The target was a putative Se/S carrier protein-like domain-containing protein from Pseudomonadota.

Target sequence: MSDPTPAYLLFHTSNHAFRAEKLLGARQLAVKLVPVPRHLSSDCGVCLRLAPDARHAAAEALAGTGVELAGVHPPL

Starting antibody Fv, numbered sequentially along each chain: VH: QVQLVQSGAEVKKPGASVKVSCKAFGYTFTSYDIHWVRQAPGQGLEWVGWIIPNDGATRYAQKFQGRVTMTRDTSISTAYMELSRLRSDDTAVYYCARENWTVNNWYLDYWGQGTMVTVSS VL: DIQMTQSPSSVSASVGDRVTIACQASQSVNSFLNWYQQRPGKAPQLLIYKASTLQSGVPSRFSGSGSGTDFTLTINSLQPEDFATYYCQQSLSSLYTFGGGTKLEIK

Co-folded model of the target and the binder:
């Protein structure tokens, strides 16, 4: 079995990344605030790393909250 | 089968630096983060920081910012923690640990055997 | 930072006793709470993650409960090999913090 590959949520500002961390944690979704990986580009230097299977739930949890995703990798 | 093997004990004088190694076996080194945790004699566990082996990104506890450097060499599946400007209260056992995850949690599932660092005048 | 407070700091108990250990977070960590066991002279070992899920190979006499700020670790029929120090640890923040530990001494 191959080891898991993480996914990433990108944001337009560091403030949005911090708010998303709190909102997603409140939904018991495991996210880690990390520097944006070199193979991705973003308007700010931080993003959230999570399990790929959590991408849909994370996007749903953030919808309508005022936190805007700049991207999801891999895409939904 | 997962195993983390650390370098041997070190004795240092105040003001010196120490570099502890942690070699990973039995899994894909770049797929899991490595944490460093220390324990002074008779005391509890204290988190030092983490490194993402894939790109080398790090985060340190505020207390260690400016004195600790975490690195890795992916070609030999090894993580390193270097602590500089040592003082006597840095005397501790230093552990590396692998962070595993699920959709809804992060946890330290495998730990190295620990490396005793003694700082004495 | 999220501060983790454990109580009691130590406890003495007999083989066969039921022991509970408390852990309190300074703010809600939901169920991002792990428990580790550290036997004398050994590295810590994961016992419980996500507040109540036993790690593979951990005896069923161990259990965890709680969410938010208040958590407990319970040992239901203490065995001689259970004398150790137990640590809680929050994983909500990427800046992990541990409780101060609870030393369990077996009479």
């Amino acid at each position: 079995m191959s080891d898991p590959t993480p996914a990433y949520l990108l944001f337009h500002t560091s403030n949005h990344a911090f708010r998303a961390e709190k909102l997603l944690g409140a939904r018991q979704l495991a996210v880690k605030l990390v520097p944006v990986p070199r193979h991705l580009s973003s308007d700010c230097g931080v993003c959230l790393r999570l399990a790929p299977d959590a991408r849909h739930a994370a996007a749903e949890a953030l919808a309508g909250t005022g936190v805007e995703l700049a991207g999801v990798h891999p895409p939904l | 089968q997962v195993q983390l093997v650390q370098s041997g004990a070190e004795v240092k004088k105040p003001g010196a630096s120490v570099k502890v190694s942690c070699k990973a076996f039995g899994y894909t080194f770049t797929s899991y983060d490595i944490h460093w945790v220390r324990q002074a004699p008779g005391q509890g566990l204290e988190w030092v920081g983490w490194i993402i082996p894939n790109d080398g990104a790090t985060r340190y506890a505020q207390k260690f910012q400016g004195r600790v450097t975490m690195t890795r060499d992916t070609s030999i599946s090894t993580a390193y923690m270097e602590l500089s400007r040592l003082r006597s209260d840095d005397t501790a056992v230093y552990y590396c640990a692998r962070e595993n995850w699920t959709v809804n949690n992060w946890y330290l599932d495998y730990w190295g055997q620990g490396t005793m660092v003694t700082v004495s005048s | 930072d999220i501060q983790m407070t454990q109580s009691p700091s130590s406890v003495s108990a007999s083989v066969g006793d039921r022991v509970t250990i408390a852990c309190q977070a300074s703010q809600s960590v939901n169920s991002f709470l792990n428990w580790y066991q550290q036997r004398p002279g050994k590295a810590p070992q994961l016992l419980i993650y996500k507040a109540s899920t036993l790690q593979s190979g951990v005896p069923s006499r161990f259990s965890g409960s709680g969410s938010g700020t208040d958590f407990t670790l319970t040992i239901n029929s203490l065995q001689p090999e259970d004398f150790a120090t137990y640590y809680c640890q929050q994983s909500l923040s990427s800046l992990y913090t541990f409780g101060g530990g609870t030393k369990l001494e077996i009479k």

All structures and binding outcomes described here were predicted computationally, and none was measured.

## Heavy I52D

Judged against the starting design, heavy I52D conferred improved predicted binding. In CDR-H2, Ile52 had rested against target Val34, whereas Asp52 formed a salt bridge with target Arg49, which heavy Asp33 also engaged. Among the accompanying shifts, heavy Glu99 lost its own bridge to Arg49 and heavy Trp101 gained contact with target Pro52. A carboxylate apparently suited this basic patch better than a hydrophobic side chain, and the change was carried forward.

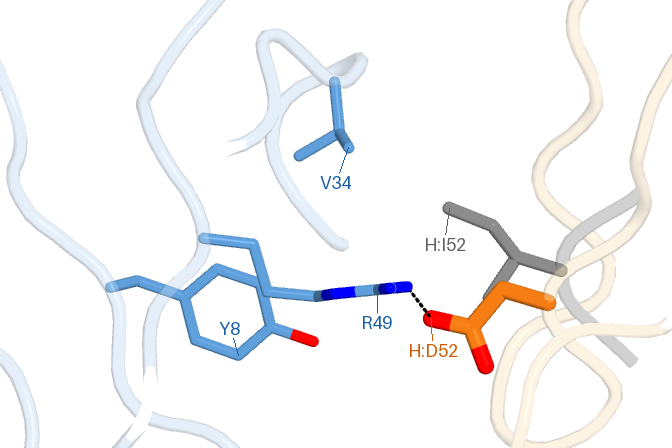
Heavy I52D is shown with the old side chain in gray, the new one in orange, and target Tyr8, Val34 and Arg49 in blue. The close-ups each come from a single predicted structure, whose polar contacts are dashed; the text counts only contacts that most of the models share.

## Heavy R59Q + V103K

Applied to the best design so far, heavy R59Q + V103K strongly disfavored modelled binding. Arg59 in CDR-H2 had hydrogen-bonded to the backbone of target Leu33, while Val103 in CDR-H3 had paired backbones with target Ala30 and lain against Asp53 and Ala54. The mutant could not be placed reliably on the target. Glutamine may have lacked the reach, or lysine may have fitted poorly, but the two effects could not be separated.

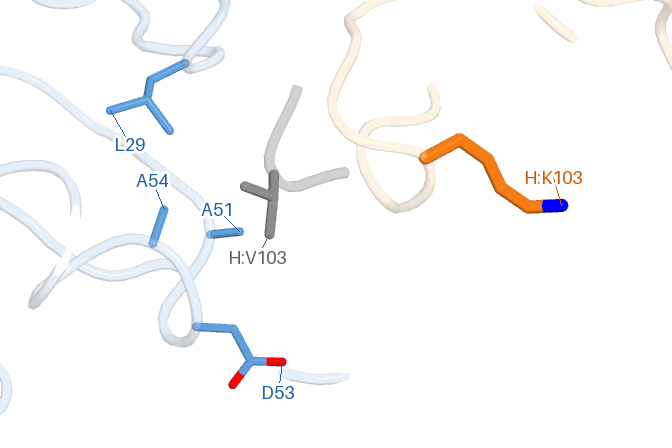
Heavy V103K is laid onto the earlier design's pose beside target Leu29, Ala51, Asp53 and Ala54.

## Heavy T102S

In the predictions, heavy T102S appeared to compromise binding severely. Thr102 in CDR-H3 had only grazed target Ala30 and Ala51, yet removing its methyl group left no dependable binding mode. The contacts did not explain so large a loss, although the branched side chain may have supported the loop's shape.

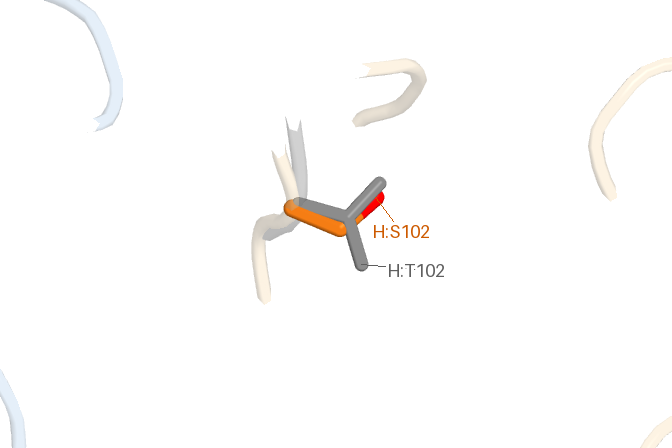
Heavy T102S is shown with no target residue close enough to be drawn.

## Light L92Q

The light L92Q mutant was predicted to bind less strongly than the best design so far. Leu92 in CDR-L3 had packed against Gly25 in a target helix, whereas glutamine only skimmed target Glu21, Lys22, Gly25 and Val31. Light Ser94 gained a hydrogen bond to the backbone of target Leu33, but heavy Asn104 lost both its hydrogen bond and its packing with target Gln28. The losses presumably outweighed the gains.

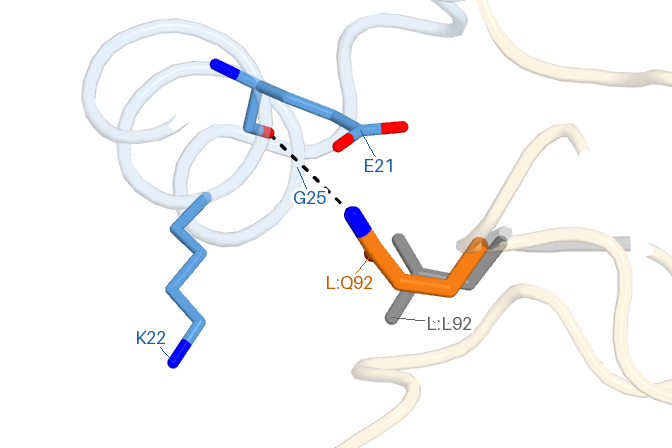
Light L92Q is shown with target Glu21, Lys22 and Gly25.

## Heavy S31N + light Q55A

The heavy S31N + light Q55A mutant showed poorer computed binding. Heavy Ser31 in CDR-H1 had made glancing contact with target Asp3 and Pro4, and asparagine packed against Asp3 and hydrogen-bonded to its backbone and side chain. Light position 55 in CDR-L2 had no persistent target contact as either residue. These contacts did not account for the decline, which could not be assigned to one change.

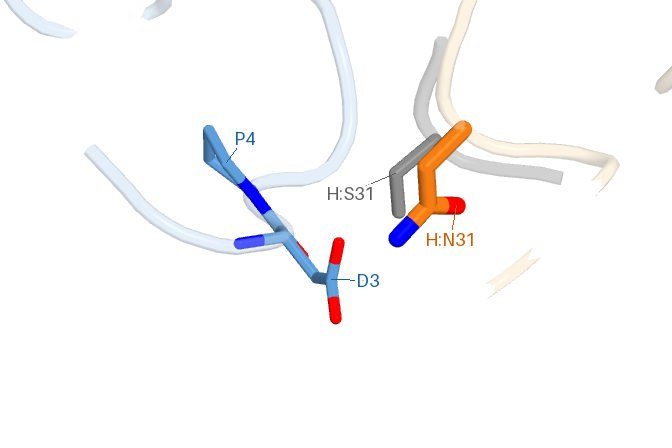
Heavy S31N is shown with target Asp3 and Pro4.

## Heavy W50K

Judged against the best design so far, heavy W50K conferred greatly diminished predicted binding. Trp50 in CDR-H2 had covered Lys32 and Val34 on a target strand, and the mutant yielded no convincing complex. Lysine removed a broad nonpolar surface and introduced positive charge near target Lys32 and Arg49, so both lost packing and repulsion plausibly contributed.

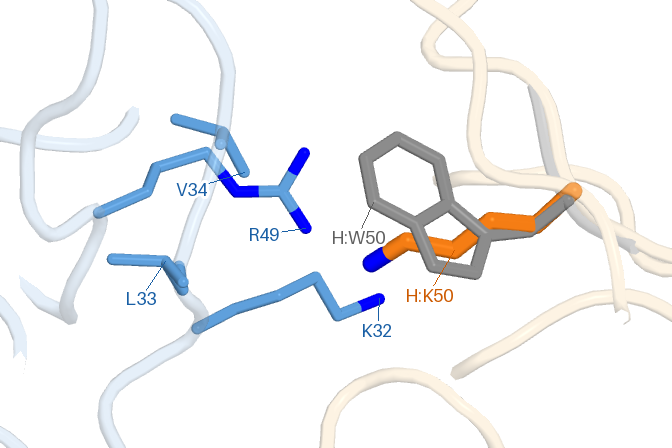
Heavy W50K is laid onto the earlier design's pose beside target Lys32, Leu33, Val34 and Arg49.

## Heavy V103I + light L92I

Applied to the best design so far, heavy V103I + light L92I was essentially binding-neutral in the model. Heavy Ile103 kept the backbone hydrogen bond with target Ala30 and the contact with Ala54, though not that with Asp53. Light Ile92 lay against target Gly25, as leucine had. These conservative changes seemed to preserve what mattered, but offered no advantage and were not retained.

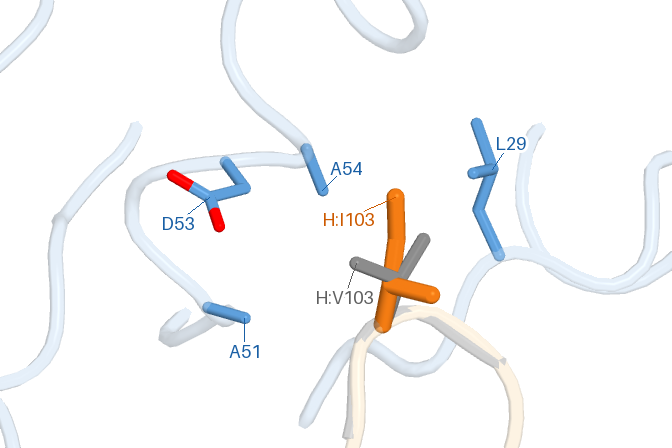
Heavy V103I is shown with target Leu29, Ala51, Asp53 and Ala54.

## Light L92M

Light L92M appeared to be about neutral for predicted binding. Methionine took over leucine's packing against target Gly25, with no contacts altered elsewhere. Because glycine has no side chain, it leaves a shallow surface on a helix, which could probably accept several nonpolar shapes. The best design so far kept leucine.

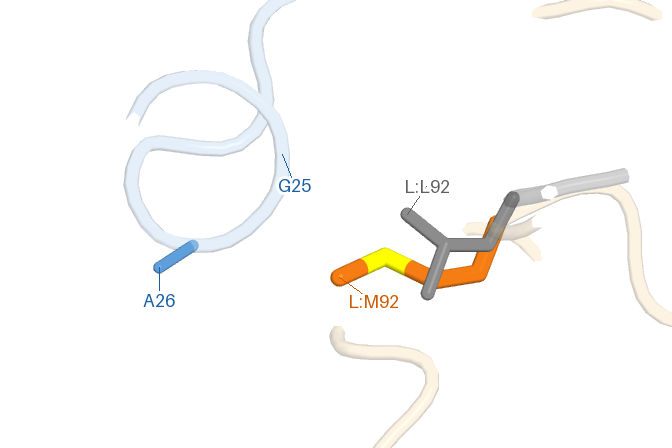
Light L92M is shown with target Gly25 and Ala26.

## Heavy W106Y + light F32V

The heavy W106Y + light F32V mutant was expected to bind far less strongly. Heavy Trp106 in CDR-H3 had lain across target Ala30, Val31 and Lys32, and light Phe32 in CDR-L1 across target Gly25, Gln28 and Ala30. With both side chains made smaller, the antibody had no well-defined placement. Too much packing around Ala30 may have been removed, although this mutant alone could not show which change was responsible.

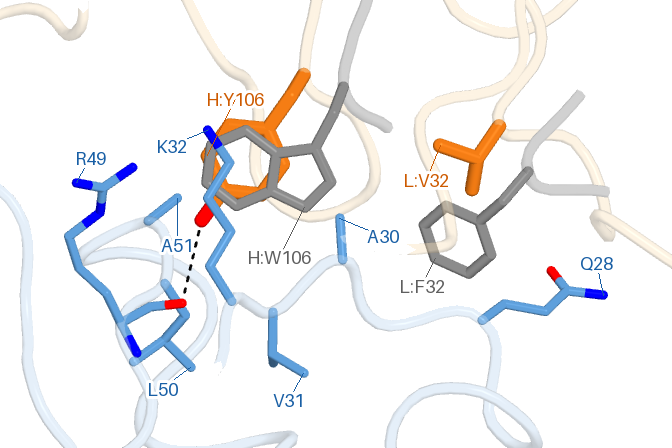
Heavy W106Y + light F32V is shown with target residues including Gln28, Ala30, Val31, Lys32 and Arg49.

## Light S31Y

The light S31Y mutant showed much poorer predicted binding. Ser31 in CDR-L1 had hydrogen-bonded through its backbone to target Gln28. Tyrosine packed against Gln28 instead, and heavy Asn104 also lost its bond and packing there. The bulky ring probably disturbed the position of a glutamine that both antibody chains had held.

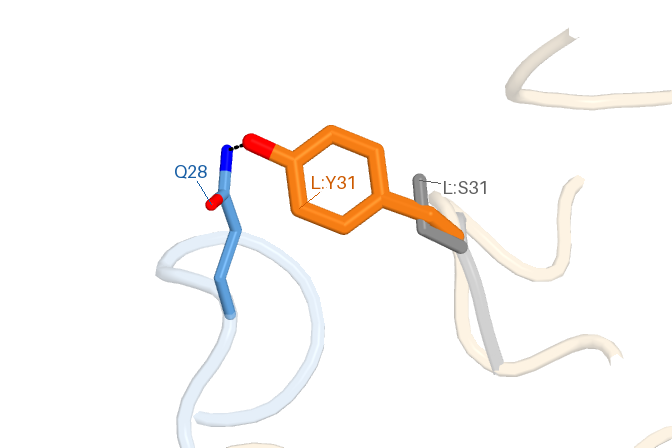
Light S31Y is shown with target Gln28.

## Heavy D52R

Judged against the best design so far, heavy D52R conferred sharply diminished modelled binding. The change removed the carboxylate that had paired with target Arg49, and no reliable complex emerged. A long, positively charged side chain would likely repel that arginine and crowd its surroundings. Aspartate thus ranked above both isoleucine and arginine at this position.

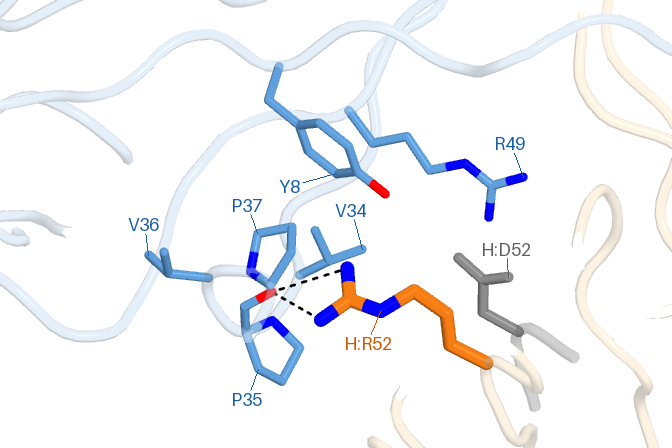
Heavy D52R is shown with target Tyr8, Val34, Pro35, Val36, Pro37 and Arg49.

## Heavy W106Y + light L92Q

Applied to the best design so far, heavy W106Y + light L92Q favored predicted binding, and both changes were carried forward. Heavy Tyr106 preserved tryptophan's packing against target Ala30, Val31 and Lys32, while light Gln92 traded leucine's packing on target Gly25 for marginal contacts. As with L92Q alone, light Phe32 reached target Leu29 and light Ser94 bonded to the backbone of target Leu33, but this time heavy Asn104 kept its hold on target Gln28.

Since L92Q alone had been unfavorable, tyrosine was beneficial in the presence of Gln92, perhaps because its smaller ring let the light chain settle without displacing CDR-H3. Whether it would help alone remained unknown. The comparison also made light F32V the likelier cause of the loss in the earlier W106Y pair.

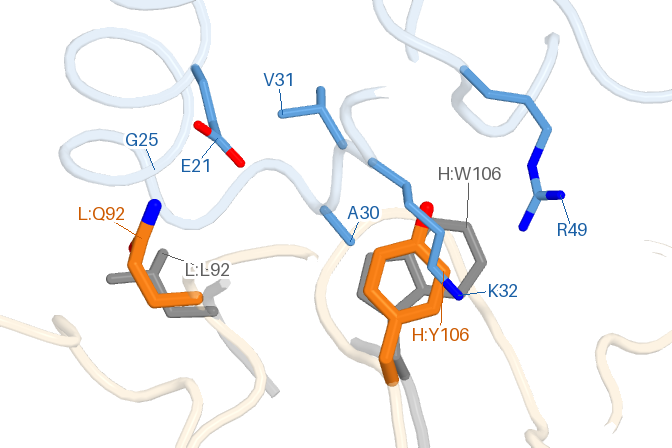
Heavy W106Y + light L92Q is shown with target Glu21, Gly25, Ala30, Val31, Lys32 and Arg49.

## Light F32W

In the model, light F32W appeared to compromise binding severely relative to the new best design. Tryptophan retained phenylalanine's contacts with target Gly25, Gln28, Leu29 and Ala30 and added a hydrogen bond to the Gly25 backbone. However, heavy Arg59 and Asn104 lost their hydrogen bonds to the target, and heavy Trp101 left target Pro52. The larger ring may have gained locally while shifting the heavy chain out of position.

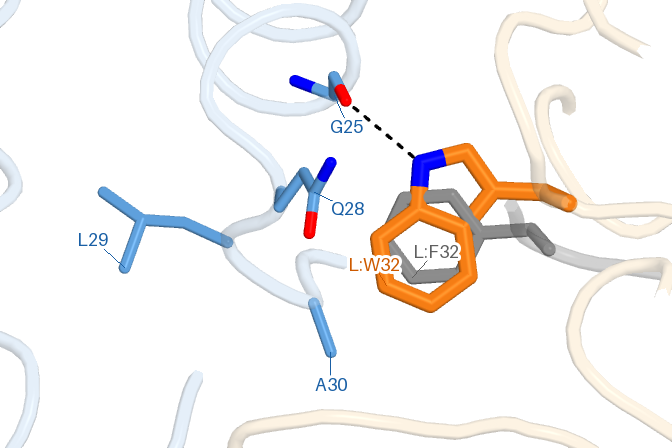
Light F32W is shown with target Gly25, Gln28, Leu29 and Ala30.

## Heavy R59E

The heavy R59E mutant was predicted to bind less strongly. Arg59 had hydrogen-bonded to the backbone of target Leu33, which glutamate scarcely reached, and heavy Asn104 lost its contacts with target Gln28. Glutamate is shorter than arginine and cannot ordinarily donate a hydrogen bond to a backbone carbonyl, which offered a reasonable explanation.

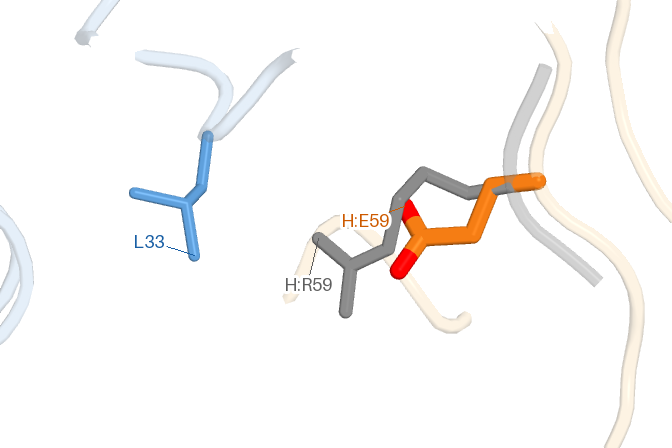
Heavy R59E is shown with target Leu33.

## Heavy W101P

The heavy W101P mutant showed poorer computed binding. Trp101 in CDR-H3 had spanned target Pro4, Ala51 and Pro52, whereas proline made no lasting contact. Heavy Tyr106 gained a hydrogen bond to the backbone of target Ala30, but heavy Arg59 and Asn104 lost theirs. Aromatic rings pack well against prolines, so the loss of that surface probably mattered, possibly along with a change in loop shape.

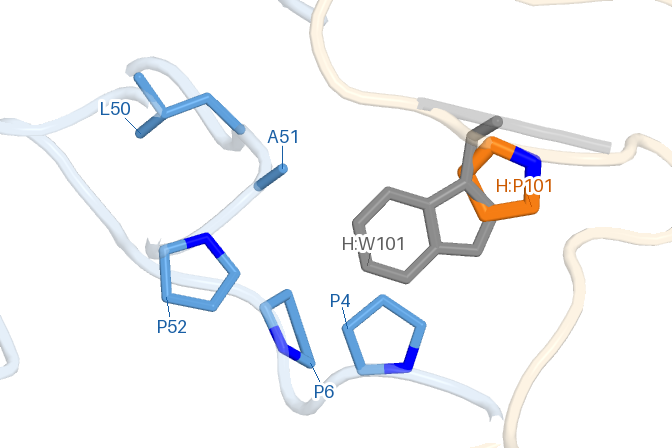
Heavy W101P is shown with target Pro4, Pro6, Leu50, Ala51 and Pro52.

## Heavy Y32V + light Y96I

Judged against the best design so far, heavy Y32V + light Y96I conferred greatly diminished predicted binding. Heavy Tyr32 in CDR-H1 had packed against target Asp3 and hydrogen-bonded to it, and light Tyr96 in CDR-L3 had brushed target Lys32. Neither replacement maintained a target contact. Heavy Ser31 also parted from target Asp3, and heavy Asn104 from target Gln28. A looser hold on the target's N-terminus was a plausible cause, but the light chain change could have contributed too.

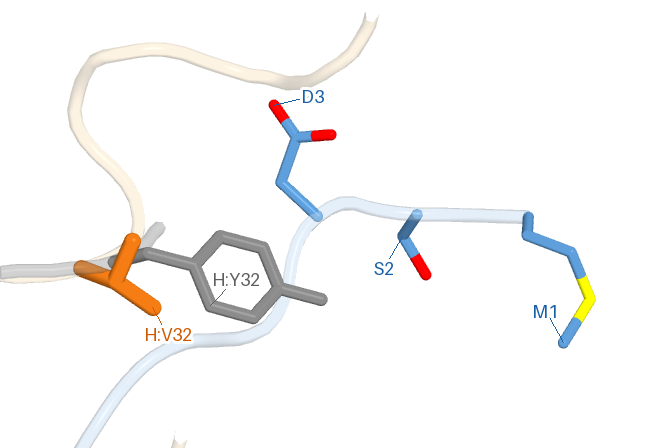
Heavy Y32V is shown with target Met1, Ser2 and Asp3.

## Heavy R98L + light Q92H

Applied to the best design so far, heavy R98L + light Q92H strongly disfavored modelled binding. Heavy Arg98 had made no consistent target contact, and light Gln92 had only skirted target Glu21, Gly25 and Val31, yet the mutant could not be positioned with confidence. The contacts left this unexplained. Arg98 may have braced the base of CDR-H3, or histidine may have fitted poorly beside the target helix.

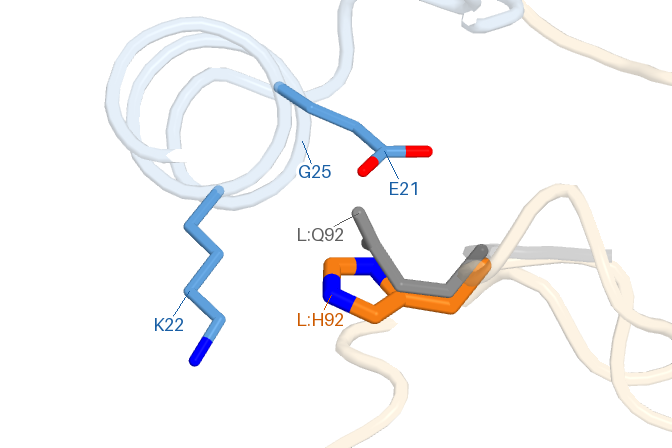
Light Q92H is shown with target Glu21, Lys22 and Gly25.

## Heavy D55E + V103S

Heavy D55E + V103S appeared to be roughly neutral for predicted binding and was not retained. Asp55 in CDR-H2 had lightly touched target Tyr8 and Pro37, and the longer glutamate packed against Pro37. Ser103 gave up valine's contact with target Ala54 but kept the backbone hydrogen bond with target Ala30. That bond may have mattered more than the side chain, although a gain and a loss could also have cancelled.

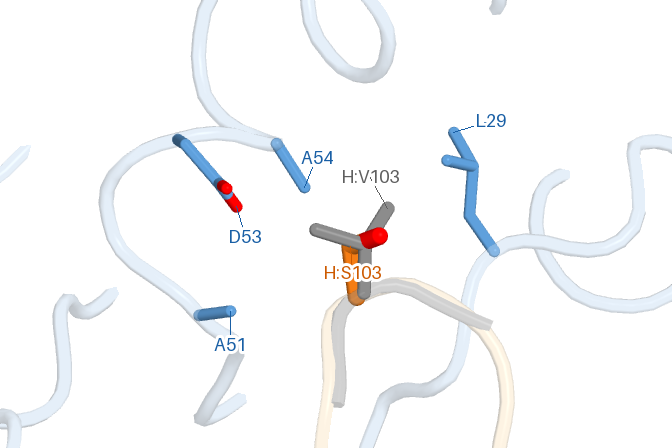
Heavy V103S is shown with target Leu29, Ala51, Asp53 and Ala54.

## The resulting design and the target's preferences

The best design overall carried heavy I52D + heavy W106Y + light L92Q. Its predicted binding was far better than that of the starting design, and its interface was modelled with confidence.

Final sequence: VH: QVQLVQSGAEVKKPGASVKVSCKAFGYTFTSYDIHWVRQAPGQGLEWVGWIDPNDGATRYAQKFQGRVTMTRDTSISTAYMELSRLRSDDTAVYYCARENWTVNNYYLDYWGQGTMVTVSS VL: DIQMTQSPSSVSASVGDRVTIACQASQSVNSFLNWYQQRPGKAPQLLIYKASTLQSGVPSRFSGSGSGTDFTLTINSLQPEDFATYYCQQSQSSLYTFGGGTKLEIK

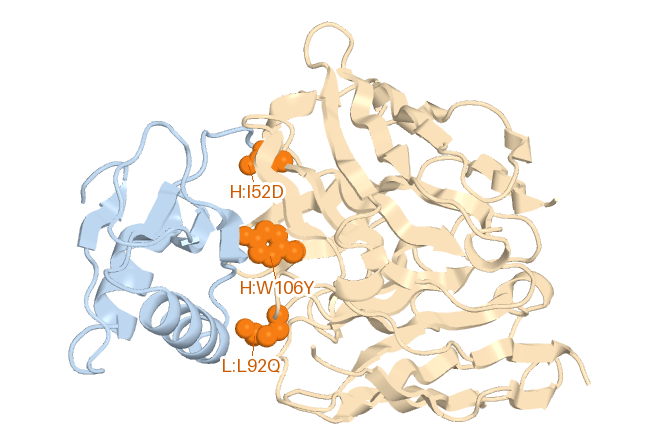
The whole final complex is shown with the target in pale blue, the binder in pale orange and the side chains that differ from the start as orange spheres.

The predictions favored a binder that met target Lys32 and Arg49 with acidic side chains, supplied by heavy Asp33, Asp52 and Glu99. Aromatic residues carried much of the surrounding interface: heavy Trp50 and Tyr106 along target Ala30 to Val34, heavy Trp101 against target Pro4 and Pro52, and heavy Tyr32 at target Asp3. Ring size seemed to matter, since phenylalanine was preferred to tryptophan at light 32, and tyrosine to tryptophan at heavy 106 when light 92 was glutamine.

The predictions also favored a long hydrogen-bond donor at heavy 59, a small residue at light 31 and threonine at heavy 102. The backbones of light Ser31 and heavy Asn104 held target Gln28, and every mutant seen to lose the Asn104 bond fared worse. Heavy 103 tolerated isoleucine or serine in paired changes that preserved its backbone bond, and light 92 tolerated isoleucine or methionine alongside heavy Trp106. The models argued against positive charge at heavy 50 or 52, added bulk at light 31 or 32, and replacing interface aromatics with small nonaromatic residues.